Researcher: The target is acylphosphatase: MREMAAIVRGRVQGVWFRGWTRETARAIGATGWVRNLPDGTVEILAHGTDAQLDQLEAALWQGPPLARVTAIESRRADTDAPLPDFSVRR

The starting binder is a nanobody: QVQLQESGGGLVQAGGSLRLSCAASGTISSFLLMGWYRQAPGKERELVASIASSGSTYYADSVKGRFTISRDNAKNTVYLQMNSLKPEDTAVYYCAVTRRSGGRVGLFDNYWGQGTQVTVSS

Computed backbone of the complex, before any changes:
């Protein structure tokens, strides 16, 4: 299992990016969480195979209607403690 | 491939109600998100309300407590019930959906309707 930590920049708050990410991640089979940061970005922690994380990262670039993603900063590492579901965090 | 038809807009007095409908071609259960958006003259289009296939909902702060989004899978339709309408709710209202794509590029596609005018007079 792999862990991806990502920061998504752009017009990504006020468009329900968090809800869209949760639904998208669940459809892919990835687990983790998503939250808004005070600087206007969205932070994601995701667990899955590299294939699932590639699918999720591709979806994040697209985003929900009205989202405009300008950058994603991400990194991956191995994990032996994947989360059991995907949730929205504060 | 996905076509959206909005209806239910019109002219209404402040304090009144309208119900918008968005009929979608295809099975509504294949849509991850369905939502209502609006654009007032001279303003950017903004999210009003959204409903996920899970049933989770989102509302913009400006409409909370006044608007209700719902979906009817049997009719392939999403609704926006708008109560206690104010002149600032005047806009073209658009339906949009997110569908899981089967293509190699991008896992999901967003589709837009043509819009329906809502005018709230004082």
């Amino acid at each position: 299992m792999r862990e991806m930590a990502a920061i998504v920049r752009g017009r990504v708050q006020g468009v329900w990016f968090r809800g869209w990410t949760r639904e998208t991640a669940r459809a892919i089979g990835a687990t983790g969480w998503v939250r808004n940061l005070p600087d206007g970005t969205v932070e994601i922690l995701a667990h899955g195979t590299d294939a699932q994380l590639d699918q999720l990262e591709a979806a994040l670039w697209q985003g929900p209607p009205l989202a405009r993603v300008t950058a994603i900063e991400s990194r991956r590492a191995d994990t032996d403690a994947p989360l059991p579901d995907f949730s929205v965090r504060r | 491939q996905v076509q959206l038809q909005e209806s239910g807009g019109g002219l209404v007095q402040a304090g009144g109600s309208l119900r918008l409908s968005c009929a979608a071609s295809g099975t509504i259960s294949s849509f991850l998100l369905m939502g209502w958006y609006r654009q007032a003259p001279g303003k950017e289009r903004e999210l009003v309300a959204s409903i996920a296939s899970s049933g989770s909902t989102y509302y913009a702060d400006s409409v909370k407590g006044r608007f209700t989004i719902s979906r009817d899978n049997a009719k392939n339709t999403v609704y926006l019930q708008m109560n206690s309408l104010k002149p600032e709710d005047t806009a073209v209202y658009y339906c949009a959906v997110t569908r899981r794509s089967g293509g190699r590029v991008g896992l999901f596609d967003n589709y837009w309707g043509q819009g329906t005018q809502v005018t709230v007079s004082s």

How does it sit?

Modeller: Numbering sequentially along each chain, its CDR1 and CDR2 cover the target's Trp16 and the helix bearing Trp20, Arg22 and Glu23. CDR3 reaches Ala27, Ile28 and a second helix around Gln55, while the framework lies against the target's Pro65 and Leu66. All structures and outcomes here come from computation, and no affinity is measured.

Researcher: In the binder's CDR2, Ala52 rests against the target's Trp16 and Glu23, and Tyr58 against Trp16. How would Ala52Asn with Tyr58Phe change the interaction?

Modeller: It is predicted to weaken greatly, with no reliable pose. Added bulk at 52 or the missing hydroxyl at 58 could be responsible.

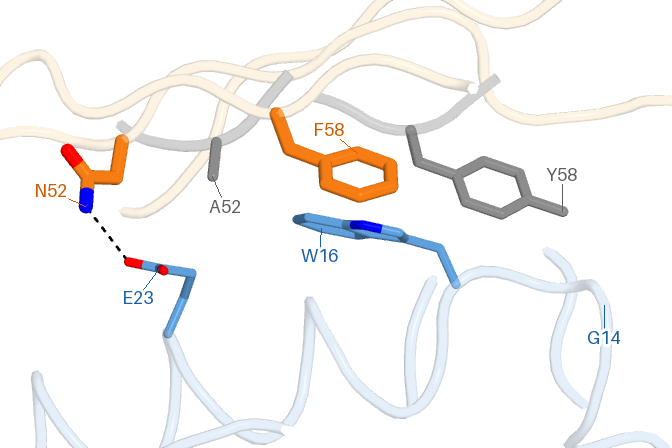
Ala52Asn and Tyr58Phe near Gly14, Trp16 and Glu23, with old side chains gray, new ones orange and target residues blue. The close-ups each come from a single predicted structure, whose polar contacts are dashed; the text counts only contacts that most of the models share.

Researcher: The binder's Ser56 touches Trp16 and hydrogen-bonds to Arg22, while its Thr98, in CDR3, contacts Trp20. Predict the effect of Ser56Gln with Thr98Pro on complex formation.

Modeller: It is predicted to be strongly disfavoured, and the placement is uncertain. Proline may distort CDR3, or glutamine may be too long.

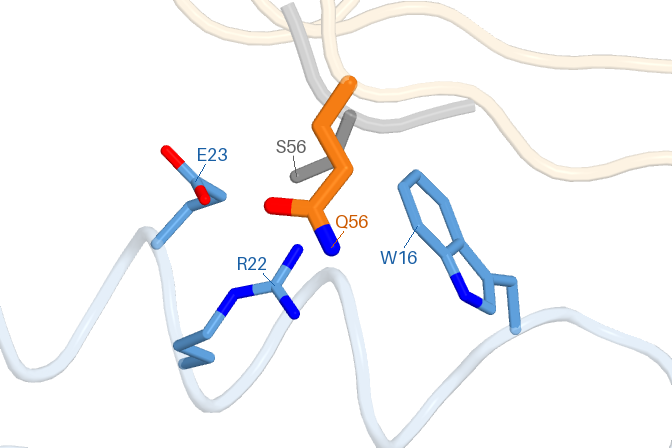
Ser56Gln overlaid on the earlier pose, with Trp16, Arg22 and Glu23.

Researcher: Ser54, in CDR2, hydrogen-bonds to the target's Glu23. Is Ser54Asp beneficial, detrimental or neutral?

Modeller: Beneficial in the prediction, so this mutant becomes the best design so far. Asp54 forms a salt bridge with the target's Arg26, which apparently outweighs the like charge of nearby Glu23 and some lost packing on Trp16.

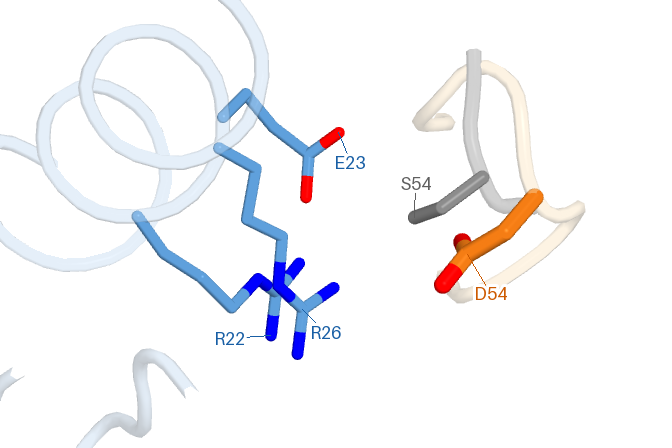
Ser54Asp with Arg22, Glu23 and Arg26.

Researcher: The binder's Ala52 now touches Glu23, and Gly106 in CDR3 grazes Gln62. What does Ala52Asn with Gly106Ser do to the strength of the complex?

Modeller: It weakens the modelled complex. Asn52 gains a hydrogen bond to Trp16, Asp54 also pairs with Arg22, and Ser106 stays marginal. These contacts don't explain the decline.

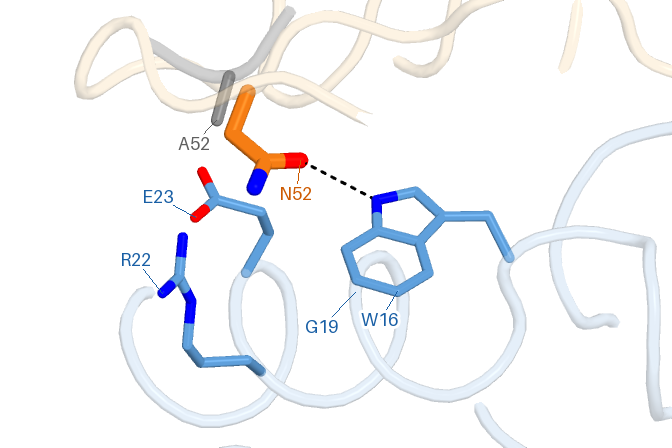
Ala52Asn with Trp16, Gly19, Arg22 and Glu23.

Researcher: Arg100, in CDR3, leans on the target's Ala27. What's the binding outcome of Arg100Lys?

Modeller: No meaningful shift is predicted, so arginine stays. Lysine only brushes Ala27. Packing on Trp16 returns, perhaps offsetting the loss of binder Leu32's contact with Ala27 and Thr98's hydrogen bond to Trp20.

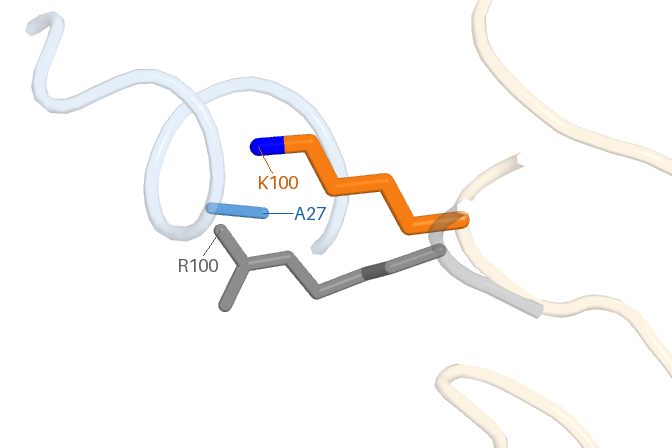
Arg100Lys with Ala27.

Researcher: With the binder's Asp54 bridging to Arg26 and Arg100 against Ala27, what is the impact of Asp54Ser plus Arg100Lys on binding strength?

Modeller: Predicted strength decreases. Ser54 hydrogen-bonds to Glu23 again, but the salt bridge is gone. Since Arg100Lys alone is neutral, losing aspartate is the likely cause.

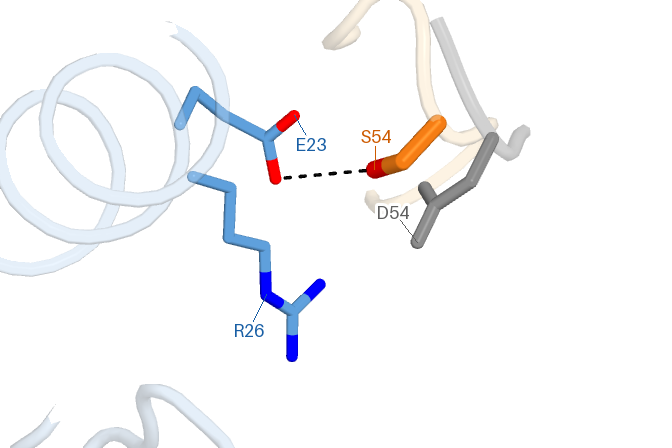
Asp54Ser with Glu23 and Arg26.

Researcher: Ser53, in CDR2, hardly reaches the target's Glu23. How would Ser53Asn change the interaction?

Modeller: It is expected to weaken sharply, and no dependable pose emerges. So slight a contact doesn't explain that, though the loop may need a small residue here.

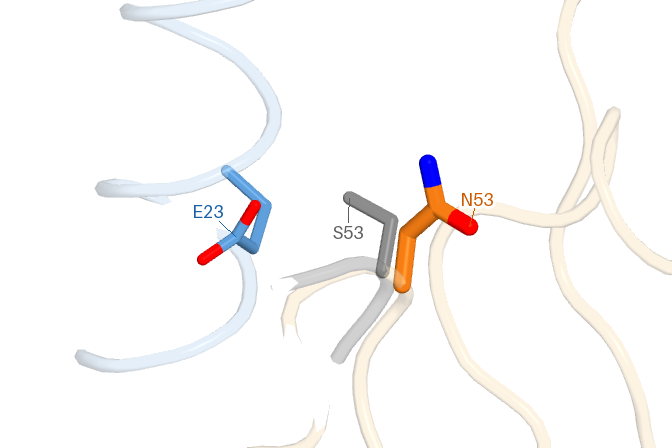
Ser53Asn with Glu23.

Researcher: The binder's Tyr58 lies against Trp16, and Thr98 both touches and hydrogen-bonds to Trp20. What do you predict for complex formation with Tyr58Val and Thr98Val?

Modeller: It is heavily disfavoured, without a credible pose. The mutant gives up both an aromatic ring and threonine's hydroxyl beside the target's tryptophans, and either might matter.

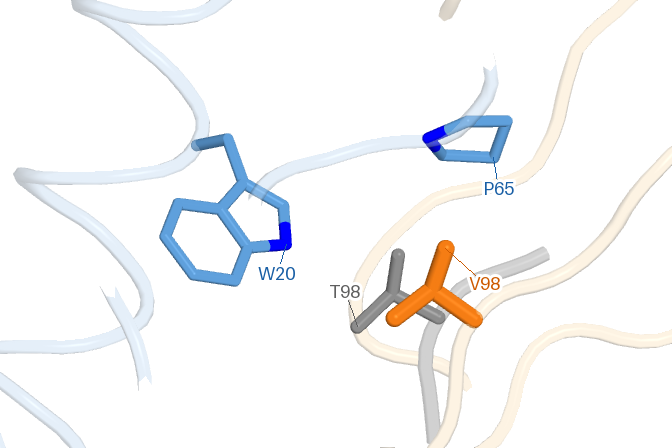
Thr98Val with Trp20 and Pro65.

Researcher: The binder's Asp54 pairs with Arg26, and Gly106 skims Gln62. Which label fits Asp54Asn with Gly106Leu: beneficial, detrimental or neutral?

Modeller: Severely detrimental by prediction, with the placement unresolved. Neutral asparagine cannot form the salt bridge, but leucine's bulk could also contribute.

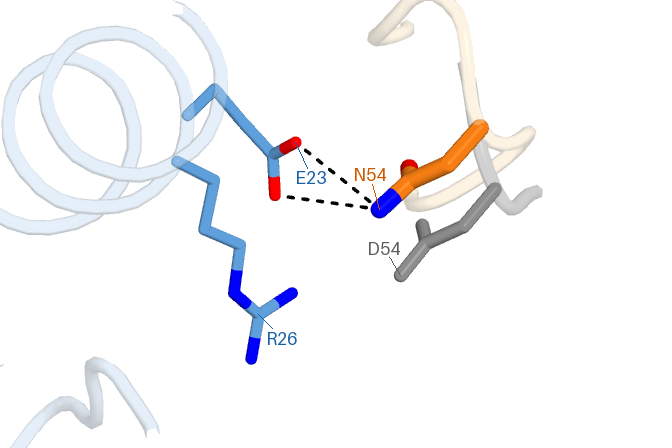
Asp54Asn with Glu23 and Arg26.

Researcher: The binder's Thr98 sits hydrogen-bonded against Trp20. What does Thr98Leu alone do to the strength of the complex?

Modeller: It greatly weakens the predicted complex, leaving no trustworthy pose. This edit is isolated, so the position itself is sensitive. Threonine's compact shape and polar tip probably suit the space beside Trp20.

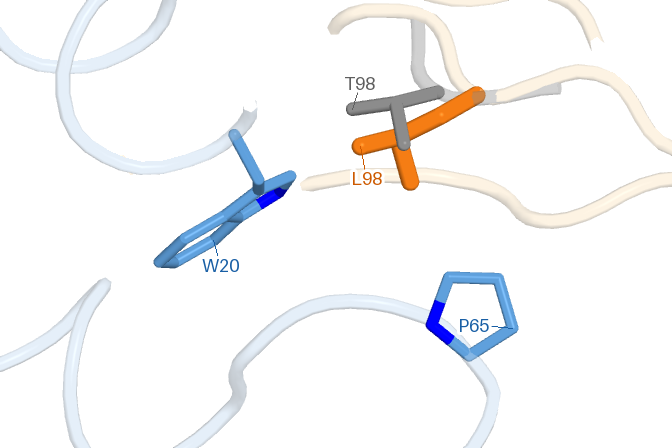
Thr98Leu with Trp20 and Pro65.

Researcher: In CDR3, Arg100 contacts Ala27. Phe108 packs against Thr24, Ala27, Ile28 and Ala59, with a backbone hydrogen bond to Gln62. What's the binding outcome of Arg100Lys with Phe108Ile?

Modeller: A predicted improvement, and both edits enter the best design so far. Lys100 hydrogen-bonds to Ala27's backbone, Ile108 settles against Trp20 and Thr24, and packing on Trp16 recovers. Lysine alone is neutral, which suggests the smaller isoleucine lets the binder seat better, though the edits may cooperate.

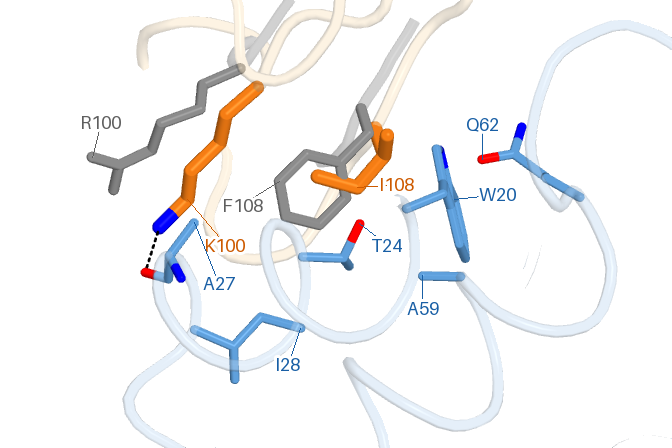
Phe108Ile and Arg100Lys with Trp20, Thr24, Ala27, Ile28, Ala59 and Gln62.

Researcher: Leu32, in CDR1, contacts Glu23 and Ala27, and the binder's Gly106 now grazes Gln55. Identify the impact of Leu32Phe with Gly106Leu on binding strength.

Modeller: Computed strength decreases. Phe32 keeps Glu23 but loses Ala27, while Leu106 reaches Ala27 and Ile28. Either larger side chain may fit awkwardly along this helix.

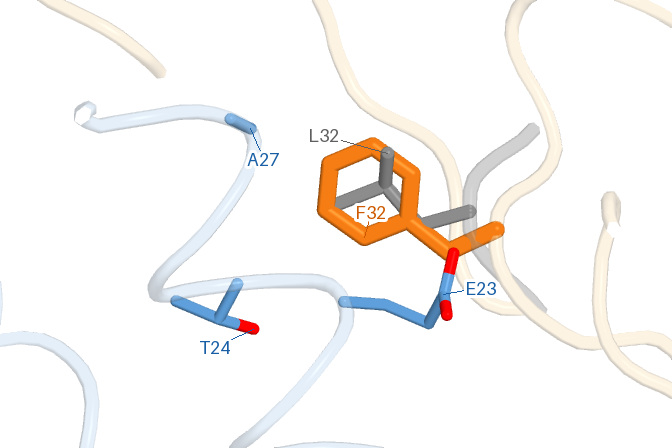
Leu32Phe with Glu23, Thr24 and Ala27.

Researcher: From that same faint contact with Gln55, how would Gly106Thr change the interaction?

Modeller: It is predicted to strengthen it, making this the best design so far. Thr106 packs against the target's Ile28 and makes a backbone hydrogen bond to Gln55. A short branched side chain plausibly fills space that glycine leaves empty.

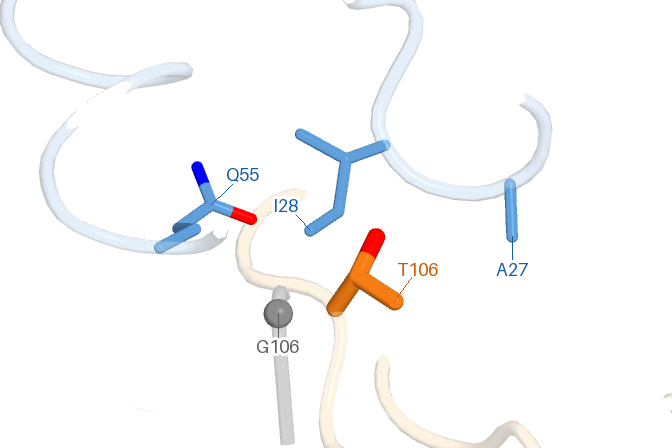
Gly106Thr with Ala27, Ile28 and Gln55.

Researcher: The binder's Thr98 touches Trp20, and Thr106 engages Ile28 and Gln55. Predict how Thr98Trp with Thr106Val affects complex formation.

Modeller: It is predicted to be strongly disfavoured, with no convincing pose. Valine matches threonine's shape, so the bulky tryptophan at sensitive position 98 is the likelier cause, though neither edit is isolated.

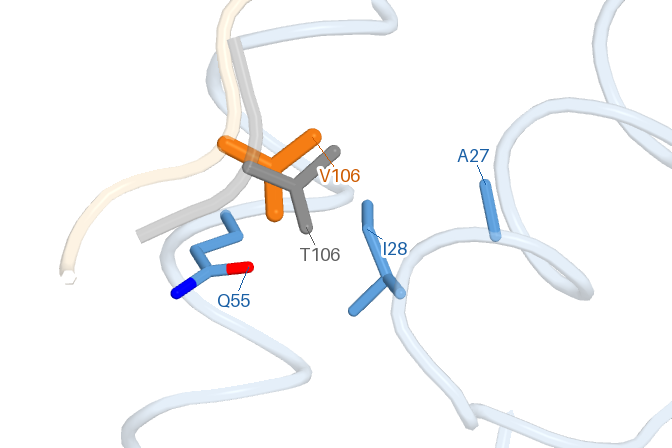
Thr106Val with Ala27, Ile28 and Gln55.

Researcher: The binder's Ala52 again nestles against Trp16 and Glu23. Choose a label for Ala52His: beneficial, detrimental or neutral.

Modeller: Highly detrimental in the prediction, with no reliable placement. A ring probably cannot fit there, consistent with both Asn52 mutants also faring worse.

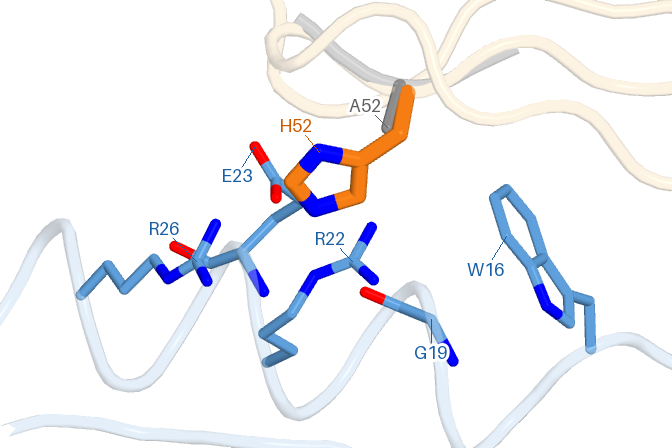
Ala52His overlaid on the earlier pose, with Trp16, Gly19, Arg22, Glu23 and Arg26.

Researcher: The binder's Asp54 now bridges to both Arg22 and Arg26, and Ala96 in CDR3 touches Pro65. What does Asp54Glu with Ala96Gln do to the strength of the complex?

Modeller: It weakens the modelled complex greatly. Glu54 keeps Arg26 but loses Arg22. Gln96 still touches Pro65, but framework Arg45 loses its hold on the target's Arg11 and Leu66. Either longer side chain could be nudging the binder out of position.

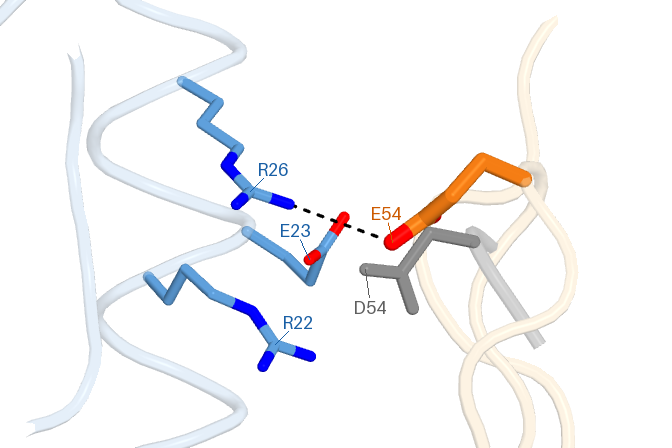
Asp54Glu with Arg22, Glu23 and Arg26.

Researcher: Which design is best overall?

Modeller: The one carrying Ser54Asp, Arg100Lys, Gly106Thr and Phe108Ile, predicted to bind far better than the start through a confidently modelled interface: QVQLQESGGGLVQAGGSLRLSCAASGTISSFLLMGWYRQAPGKERELVASIASDGSTYYADSVKGRFTISRDNAKNTVYLQMNSLKPEDTAVYYCAVTRKSGGRVTLIDNYWGQGTQVTVSS

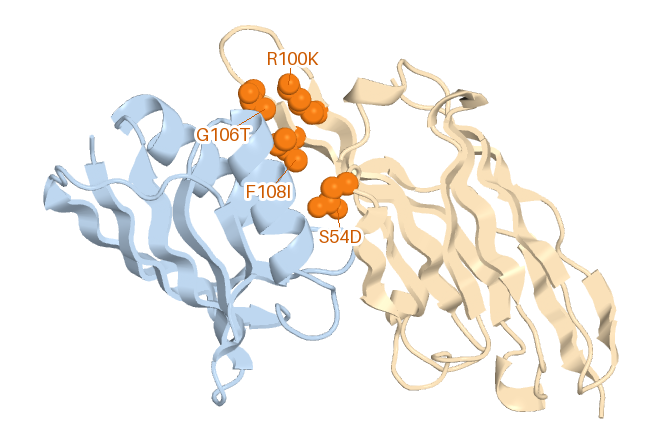
The final complex, target pale blue and binder pale orange, with side chains that differ from the start as orange spheres.

Researcher: What does this target want from a binder?

Modeller: The predictions favour a short acidic side chain at binder position 54, facing the target's Arg22 and Arg26. In CDR3, they favour threonine at 106 against Ile28, and isoleucine at 108 against Trp20, Thr24 and Ala59, accompanied by lysine at 100.

Around the target's Trp16 and Trp20, they favour keeping Leu33, small Ala52, aromatic Tyr58 and Thr98. The framework's Tyr37, Arg45 and Trp112 cover the Pro65 and Leu66 loop, although edits there are untested. The clearest things to avoid are bulk at 52, 53 or 98 and losing the charge at 54.